# Mutating a nanobody against a bacterial toxin

The target is a bacterial toxin, or possibly one domain of it: MKVKYFDWNREKSVLLKKKRGVSFEELVNVIIEGGLLDIIDHPNKEKFSNQQVFVIEFDDYIYLIPFVEDKEKYFLKTLYPSRKMTKIYLIERRKK

The starting nanobody, numbered sequentially like the target: QVKLEESGGGLVQAGGSLRLSCAASERLSVLASIAWFRQAPGAEREFVAVINWSTGRTYYADSVKGRFTISRDNAKVTVYLQMNNLKREDTAVYFCAVTSSLSGYDRPEEYDYWGQGTQVTVSS

A model of the two together, with the target as the first chain:
């Protein structure tokens, strides 16, 4: 099976680690270890109609990674924590 | 290298049900998707249903929505297609296939590995 790889701007991963305490490398490991909860279309379809978003549980919080896909790879654009998605995926869905 | 083996096909009367199985020979990539396609005589392969291995998210062709259900058993590395209220138009060879494409799940050219197929025949 041809397996696509994860890729990203390495300088941006370093910046995100400094500013937000989490890097792309760390969240990719979380995906591999079973922390991926969902894959959704980007909510801002006007600006990002061709992007999908990984919904990841890490450290009891939801992180979102917008990405694009080609034949060889998933290219990660950025990462950010989401209070809204934490409420939806970790609180509201788990009450049911 | 991944081998896929379908089973569960057969002859059934219209309105009846069948359950197809697709067993994989090894664990799948975390972002893999497994789909069912079908091919009637003289036709091209047609997308039926897909499930994403890690998230369990599913999509269906419009022609089967509400009648077919795709599911998975992670421990057995197996995907199922429950087919209810079968119609004569569902007669085809059913193939399972695996891909790492997240956006191209309904296109046969995105699938790297295919099973050999199982015949489903729906009689009037």
């Amino acid at each position: 099976m041809k397996v696509k790889y994860f890729d990203w701007n390495r300088e941006k991963s370093v910046l995100l680690k400094k500013k937000r305490g989490v890097s792309f490398e760390e969240l990719v490991n979380v995906i591999i270890e079973g922390g991926l909860l969902d894959i959704i279309d980007h909510p801002n379809k006007e600006k990002f109609s061709n992007q999908q978003v990984f919904v990841i549980e890490f450290d009891d919080y939801i992180y979102l990674i917008p990405f694009v896909e080609d034949k060889e790879k998933y290219f990660l654009k950025t990462l950010y924590p989401s209070r809204k998605m934490t409420k939806i995926y970790l609180i509201e869905r788990r009450k049911k | 290298q991944v081998k896929l083996e379908e089973s569960g096909g057969g002859l059934v009367q219209a309105g009846g049900s069948l359950r197809l199985s697709c067993a994989a020979s090894e664990r799948l990539s975390v972002l893999a998707s497994i789909a069912w396609f079908r091919q009637a005589p003289g036709a091209e392969r047609e997308f039926v249903a897909v499930i994403n291995w890690s998230t369990g998210r599913t999509y269906y062709a419009d022609s089967v929505k509400g009648r077919f259900t795709i599911s998975r058993d992670n421990a057995k590395v197996t995907v199922y297609l429950q087919m209810n209220n079968l119609k004569r138009e569902d007669t085809a060879v059913y193939f399972c296939a695996v891909t790492s494409s997240l956006s191209g799940y309904d296109r046969p050219e995105e699938y790297d590995y295919w099973g050999q197929g199982t015949q489903v025949t729906v009689s009037s």

Every structure and binding outcome here comes from computation rather than experimental measurement.

## 1. Ser100Tyr

Nanobody Ser100, in CDR3, hydrogen-bonds to the backbone of toxin Lys2 and uses its own backbone to bond with toxin Tyr74. With tyrosine, the prediction is about level with the starting design, which remains the running best. The ring lies against toxin Met1 and Val3, and the Tyr74 bond survives. The added packing may simply offset the lost Lys2 bond.

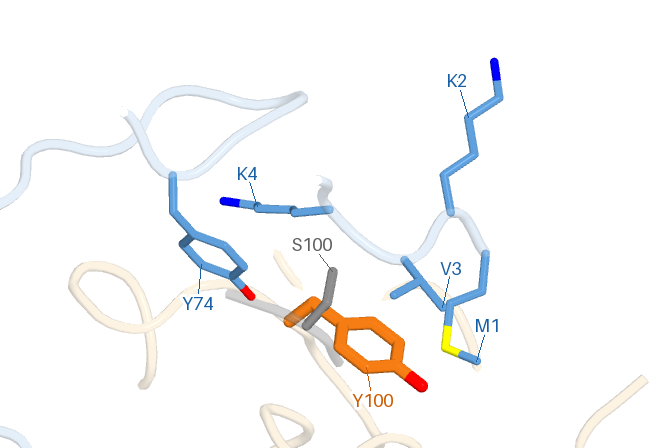
Ser100Tyr near toxin Met1, Lys2, Val3 and Tyr74, with the old side chain gray, the new one orange and toxin residues blue. Each close-up shows one of several predicted models, with close polar atoms joined by dashes; the text counts only contacts that most of the models share.

## 2. Leu102Ile

CDR3's Leu102 sits among toxin Ile39, Phe54, Phe67 and Tyr74, with a backbone hydrogen bond to toxin Glu69. The modelled interface improves, and Ile102 enters the running best. The partners are unchanged, so the contacts don't explain the gain. Isoleucine branches closer to the backbone and may fit this hydrophobic patch more snugly.

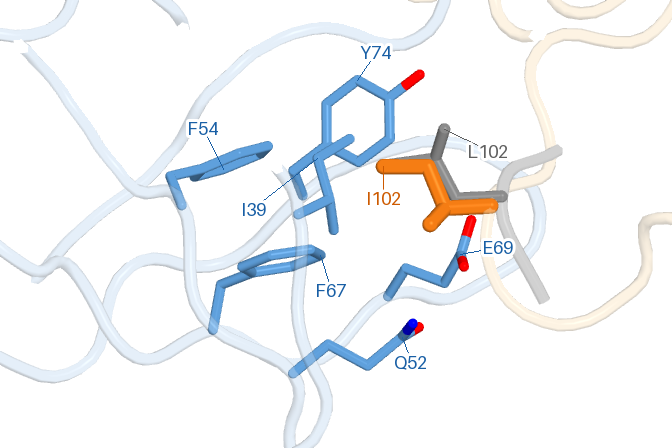
Leu102Ile among toxin Ile39, Phe54, Phe67 and Tyr74.

## 3. Ile102Asn

The nanobody's Ile102 covers that same patch of toxin Ile39, Phe54, Phe67 and Tyr74. Asparagine scores far below the running best and is dropped. No reliable binding arrangement emerges. Although similar in size, its amide would probably shed water here without finding good hydrogen-bond partners.

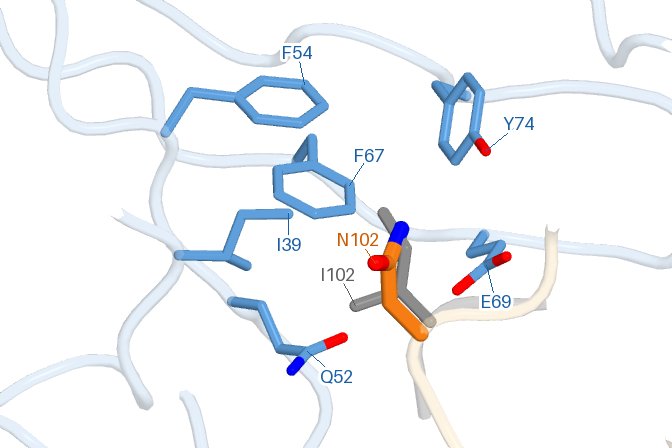
Ile102Asn with toxin Ile39, Phe54, Phe67 and Tyr74.

## 4. Arg57Val

In CDR2, Arg57 forms a salt bridge with toxin Asp38. Valine is predicted to weaken binding, so arginine stays. The short, neutral side chain only grazes Asp38. Nanobody Val30 gains contact with toxin Ile31, but that apparently cannot replace the charge pair.

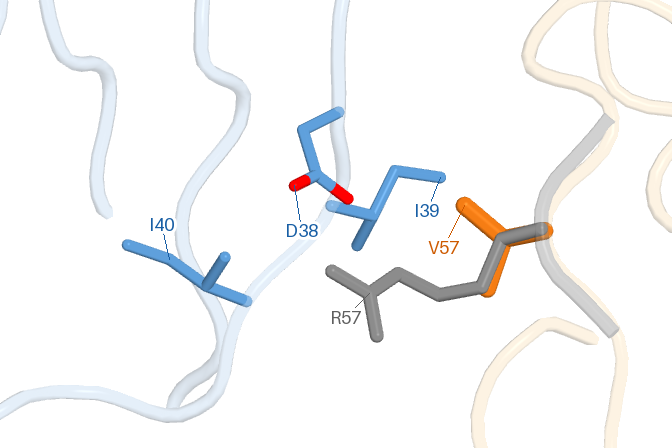
Arg57Val beside toxin Asp38, Ile39 and Ile40.

## 5. Ser103His

Ser103 in CDR3 hydrogen-bonds to toxin Glu69 through both side chain and backbone. Histidine comes out behind in the prediction and is not kept. It still bonds to Glu69, and it also touches and bonds to toxin Gln52. The contacts alone don't account for the decline, though a bulkier residue may strain the loop.

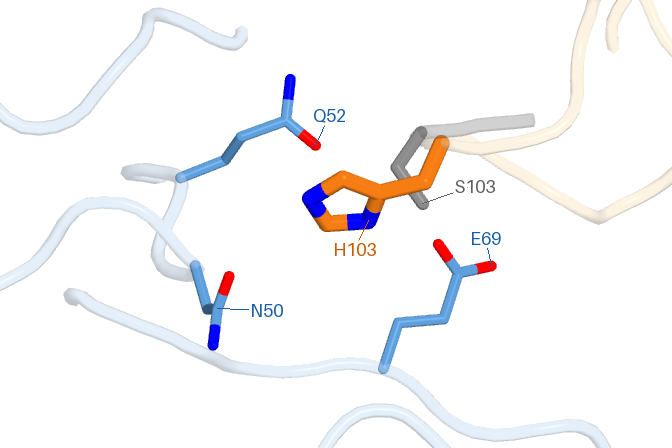
Ser103His near toxin Asn50, Gln52 and Glu69.

## 6. Val98Leu

Val98, early in CDR3, rests against toxin Met1. Leucine leaves the modelled interface essentially unchanged, and the running best keeps valine. Leu98 meets the same methionine, suggesting that either aliphatic side chain serves and the extra carbon adds little.

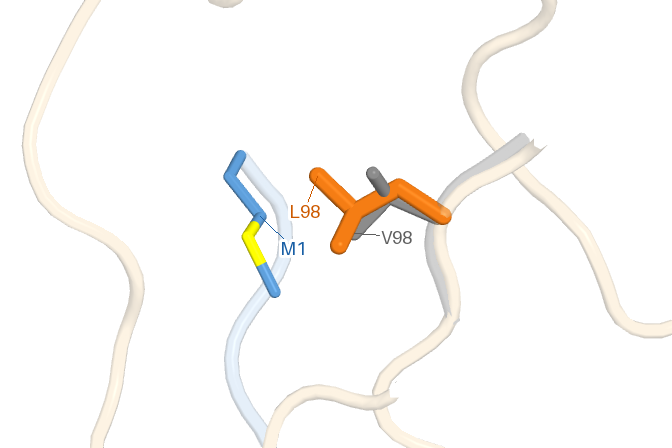
Val98Leu next to toxin Met1.

## 7. Ser101Arg

CDR3's Ser101 makes only light contact with toxin Lys4 and Glu69. With arginine, the modelled interface deteriorates sharply, and the mutation is discarded. The complex can no longer be modelled with confidence. A long, positive side chain might pair with Glu69, but it may lack room or be repelled by Lys4.

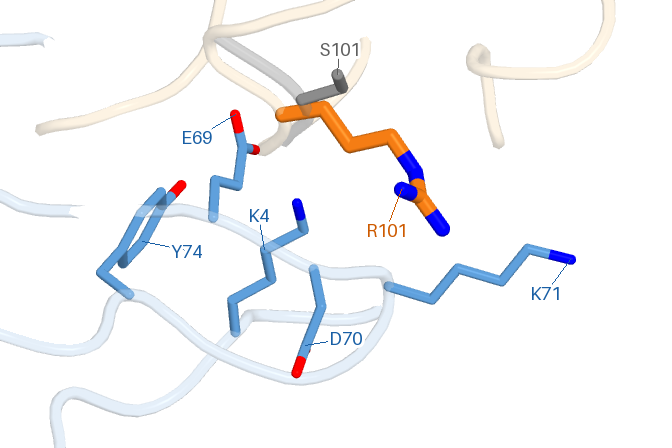
Ser101Arg with toxin Lys4, Glu69, Lys71 and Tyr74.

## 8. Ser101Tyr

The same nanobody serine, lightly brushing toxin Lys4 and Glu69, now becomes tyrosine. This variant scores far below the running best, so serine remains. Again there is no dependable model of the complex. Since charged and neutral replacements both fare badly, bulk is the likelier shared problem.

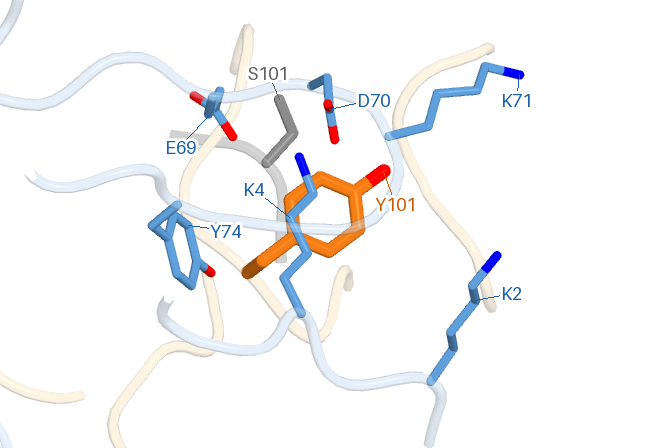
Ser101Tyr, laid onto the earlier design's pose, near toxin Lys4, Glu69 and Tyr74.

## 9. Arg57Phe

Back in CDR2, the mutation replaces the arginine paired with toxin Asp38. Phenylalanine is predicted to diminish binding greatly and is rejected. The nanobody's placement becomes uncertain. Like valine, phenylalanine cannot form the salt bridge, and its rigid ring may also be awkward beside a carboxylate.

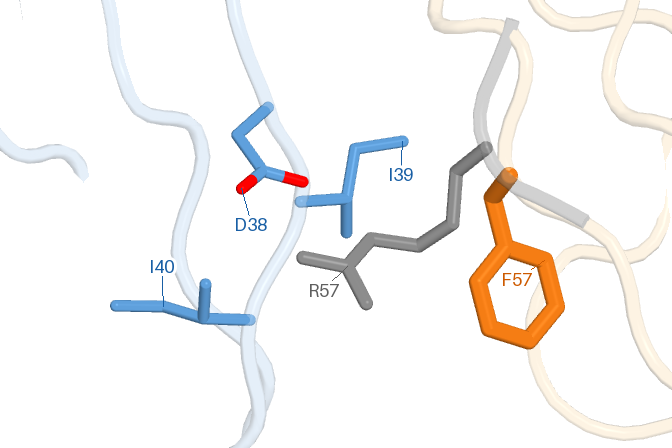
Arg57Phe beside toxin Asp38, Ile39 and Ile40.

## 10. Thr55Lys

Thr55, in CDR2, nestles against toxin Leu36, Leu37 and Asp38. In the prediction, lysine comes out behind, and threonine is retained. Lys55 keeps only the Leu37 contact and forms no salt bridge with Asp38. A compact, branched residue seems to fit this stretch better than a long, flexible one.

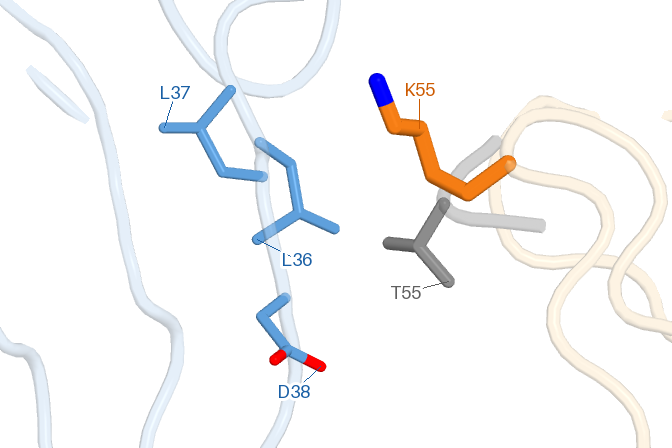
Thr55Lys along toxin Leu36, Leu37 and Asp38.

## 11. Leu31Gly

Nanobody Leu31, in CDR1, contacts the aromatic rings of toxin Phe6, Phe54 and Tyr74. The modelled interface deteriorates severely with glycine, so the running best stands. No trustworthy bound structure results. Removing the side chain probably uncovers a hydrophobic anchoring site and may also loosen the loop.

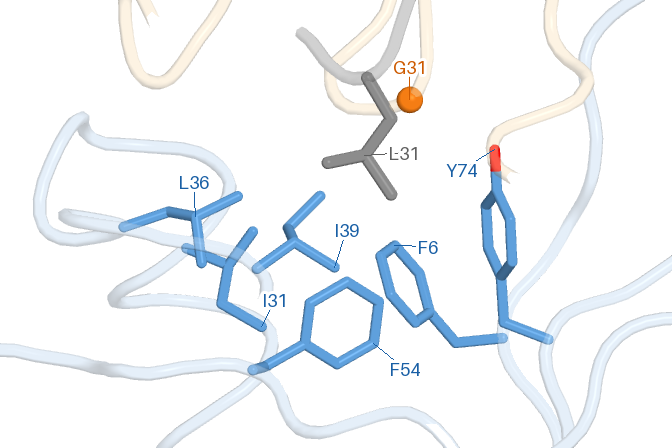
Leu31Gly with toxin Phe6, Phe54 and Tyr74.

## 12. Ser100Ala

In the current model, nanobody Ser100 shows just its backbone hydrogen bond to toxin Tyr74. Alanine scores about the same as the running best and is not adopted. It preserves that bond and touches toxin Lys4. Together with the tyrosine result, this suggests that the backbone matters more here than the side chain.

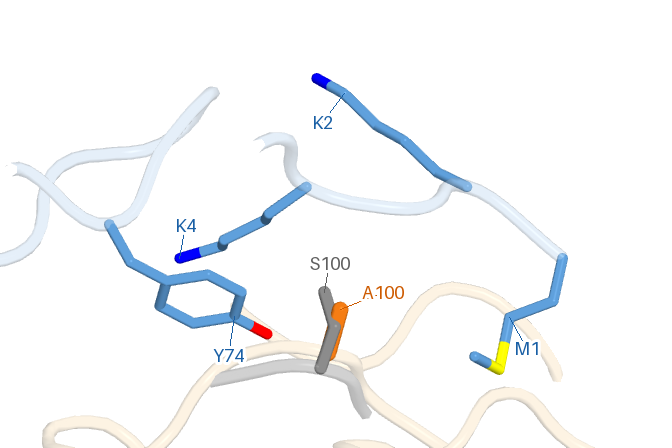
Ser100Ala near toxin Lys2, Lys4 and Tyr74.

## 13. Asn52Gln

CDR2's Asn52 only just reaches toxin Ile39. Glutamine is predicted to strengthen binding and joins Ile102 in the running best. Nanobody Gln52 settles against Ile39, probably because its extra methylene closes a gap. Nanobody Val30 also gains contact with toxin Ile31, which may contribute.

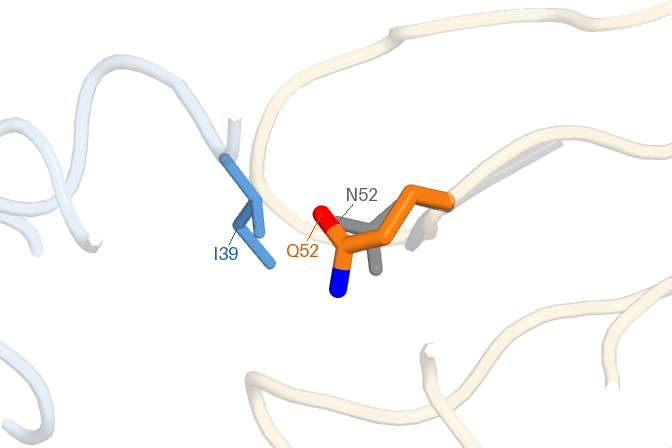
Asn52Gln next to toxin Ile39.

## 14. Ser29Phe

Ser29, in CDR1, makes marginal contact with toxin Met1 and Val3. Phenylalanine scores above the running best and is carried forward. Its ring lies against toxin Met1, Val3 and Tyr74, covering nonpolar surface that serine largely misses. That seems to outweigh a lost contact between nanobody Val30 and toxin Ile32.

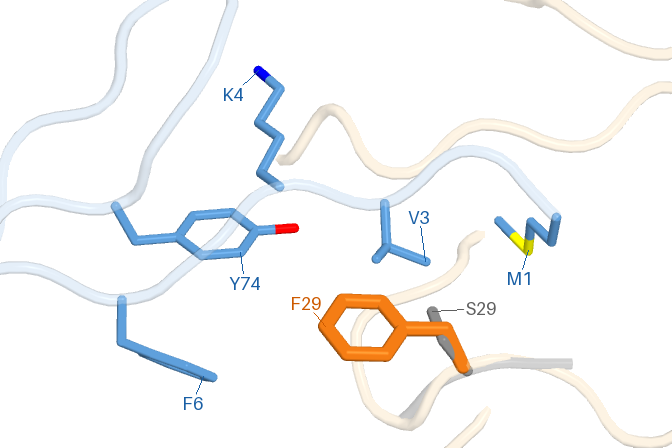
Ser29Phe with toxin Met1, Val3 and Tyr74.

## 15. Ser103Tyr

Nanobody Ser103 still bonds to toxin Glu69 through its hydroxyl and backbone. Tyrosine is predicted to diminish binding, and serine stays.

Tyr103 hydrogen-bonds to the toxin backbone at Asn50, Gln52 and Phe67, and presses against toxin Gln52, Phe67, Val68 and Glu69. Its backbone bond to Glu69 remains, while the side-chain bond goes. That loss cannot be the whole explanation at this position, because histidine keeps the bond and also falls behind. Both rings may be costly to accommodate despite their extra contacts.

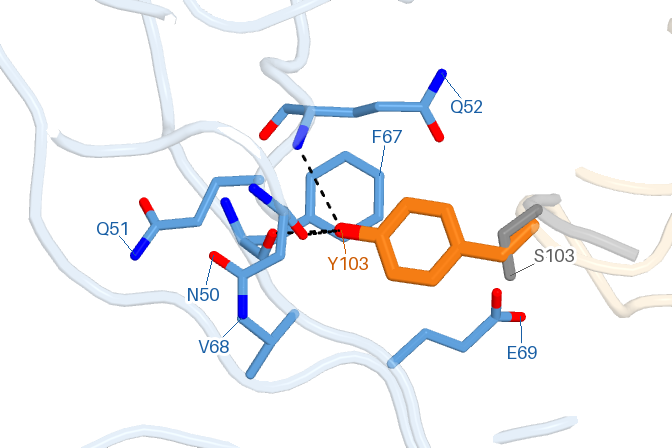
Ser103Tyr among toxin Asn50, Gln52, Phe67, Val68 and Glu69.

## 16. Tyr113Val

At the end of CDR3, Tyr113 leans on toxin Met1 and hydrogen-bonds to the backbone of toxin Lys2. Valine is predicted to boost binding and becomes part of the running best.

Val113 keeps the Met1 contact. Neighbouring nanobody Asp112 now touches Met1 and bonds to the Lys2 backbone, while nanobody Phe29 loses contact with Met1. The smaller side chain may let the toxin's N-terminus settle more comfortably against CDR3.

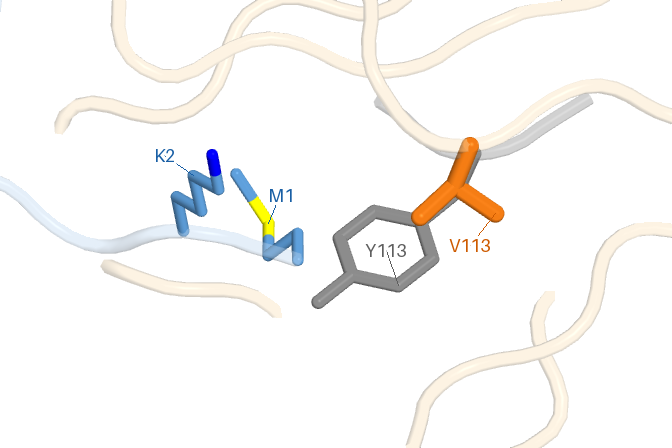
Tyr113Val beside toxin Met1 and Lys2.

## 17. Ser100Ala

In the updated running best, nanobody Ser100 again bonds to the backbone of toxin Lys2, alongside its own backbone bond to toxin Tyr74. Alanine makes no appreciable difference to the prediction, so serine is kept. Ala100 gives up the Lys2 bond, touches toxin Val3 and retains the Tyr74 bond. The hydroxyl appears dispensable in this setting too.

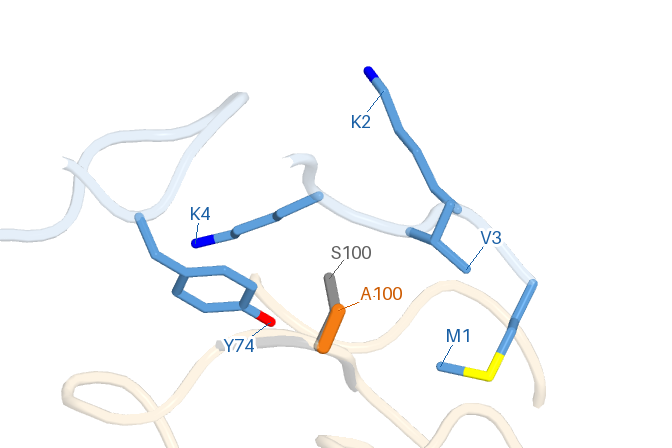
Ser100Ala near toxin Lys2, Val3 and Tyr74.

## What this toxin wants from a binder

The best design overall is Ser29Phe/Asn52Gln/Leu102Ile/Tyr113Val, which scores far above the starting nanobody and has a confidently predicted interface.

Its sequence: QVKLEESGGGLVQAGGSLRLSCAASERLFVLASIAWFRQAPGAEREFVAVIQWSTGRTYYADSVKGRFTISRDNAKVTVYLQMNNLKREDTAVYFCAVTSSISGYDRPEEYDVWGQGTQVTVSS

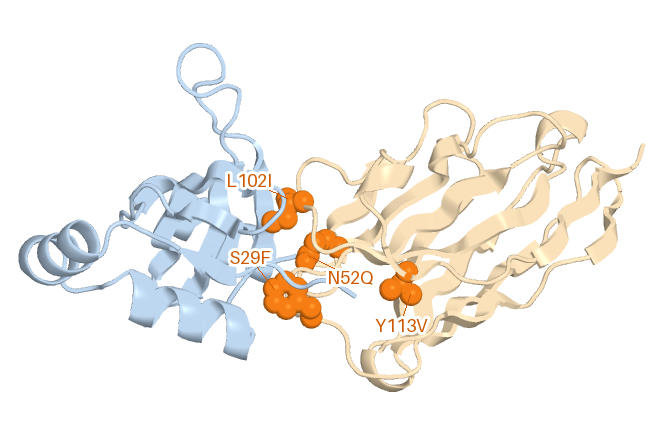
The whole final complex, with the toxin pale blue, the nanobody pale orange and side chains that differ from the start as orange spheres.

The predictions favor hydrophobic coverage of the toxin's strand residues Phe6, Ile39, Phe54, Phe67 and Tyr74. Nanobody Leu31 and Ile102 appear to be the main anchors, with isoleucine preferred over leucine at 102. Around them, nanobody Phe29 covers toxin Val3 and Tyr74, and nanobody Gln52 reaches toxin Ile39.

Along the edges, the models favor arginine at nanobody position 57 to pair with toxin Asp38, and compact threonine at 55 beside it. In CDR3, they prefer small serines at 101 and 103, the latter bonding to toxin Glu69. Toxin Met1 is well served by aliphatic side chains: valine or leucine at nanobody position 98, and valine at 113, with nanobody Asp112 bonding to the toxin's Lys2 backbone. Nanobody position 100 tolerates serine, alanine or tyrosine, all of which keep the backbone bond to toxin Tyr74.

The nanobody changes that the predictions disfavor are stripping the side chain from 31, making 102 polar, replacing Arg57 with a hydrophobic residue, lengthening 55 to lysine, and adding bulk at 101 or 103. Extra contacts alone are a poor guide, as both rings at 103 show.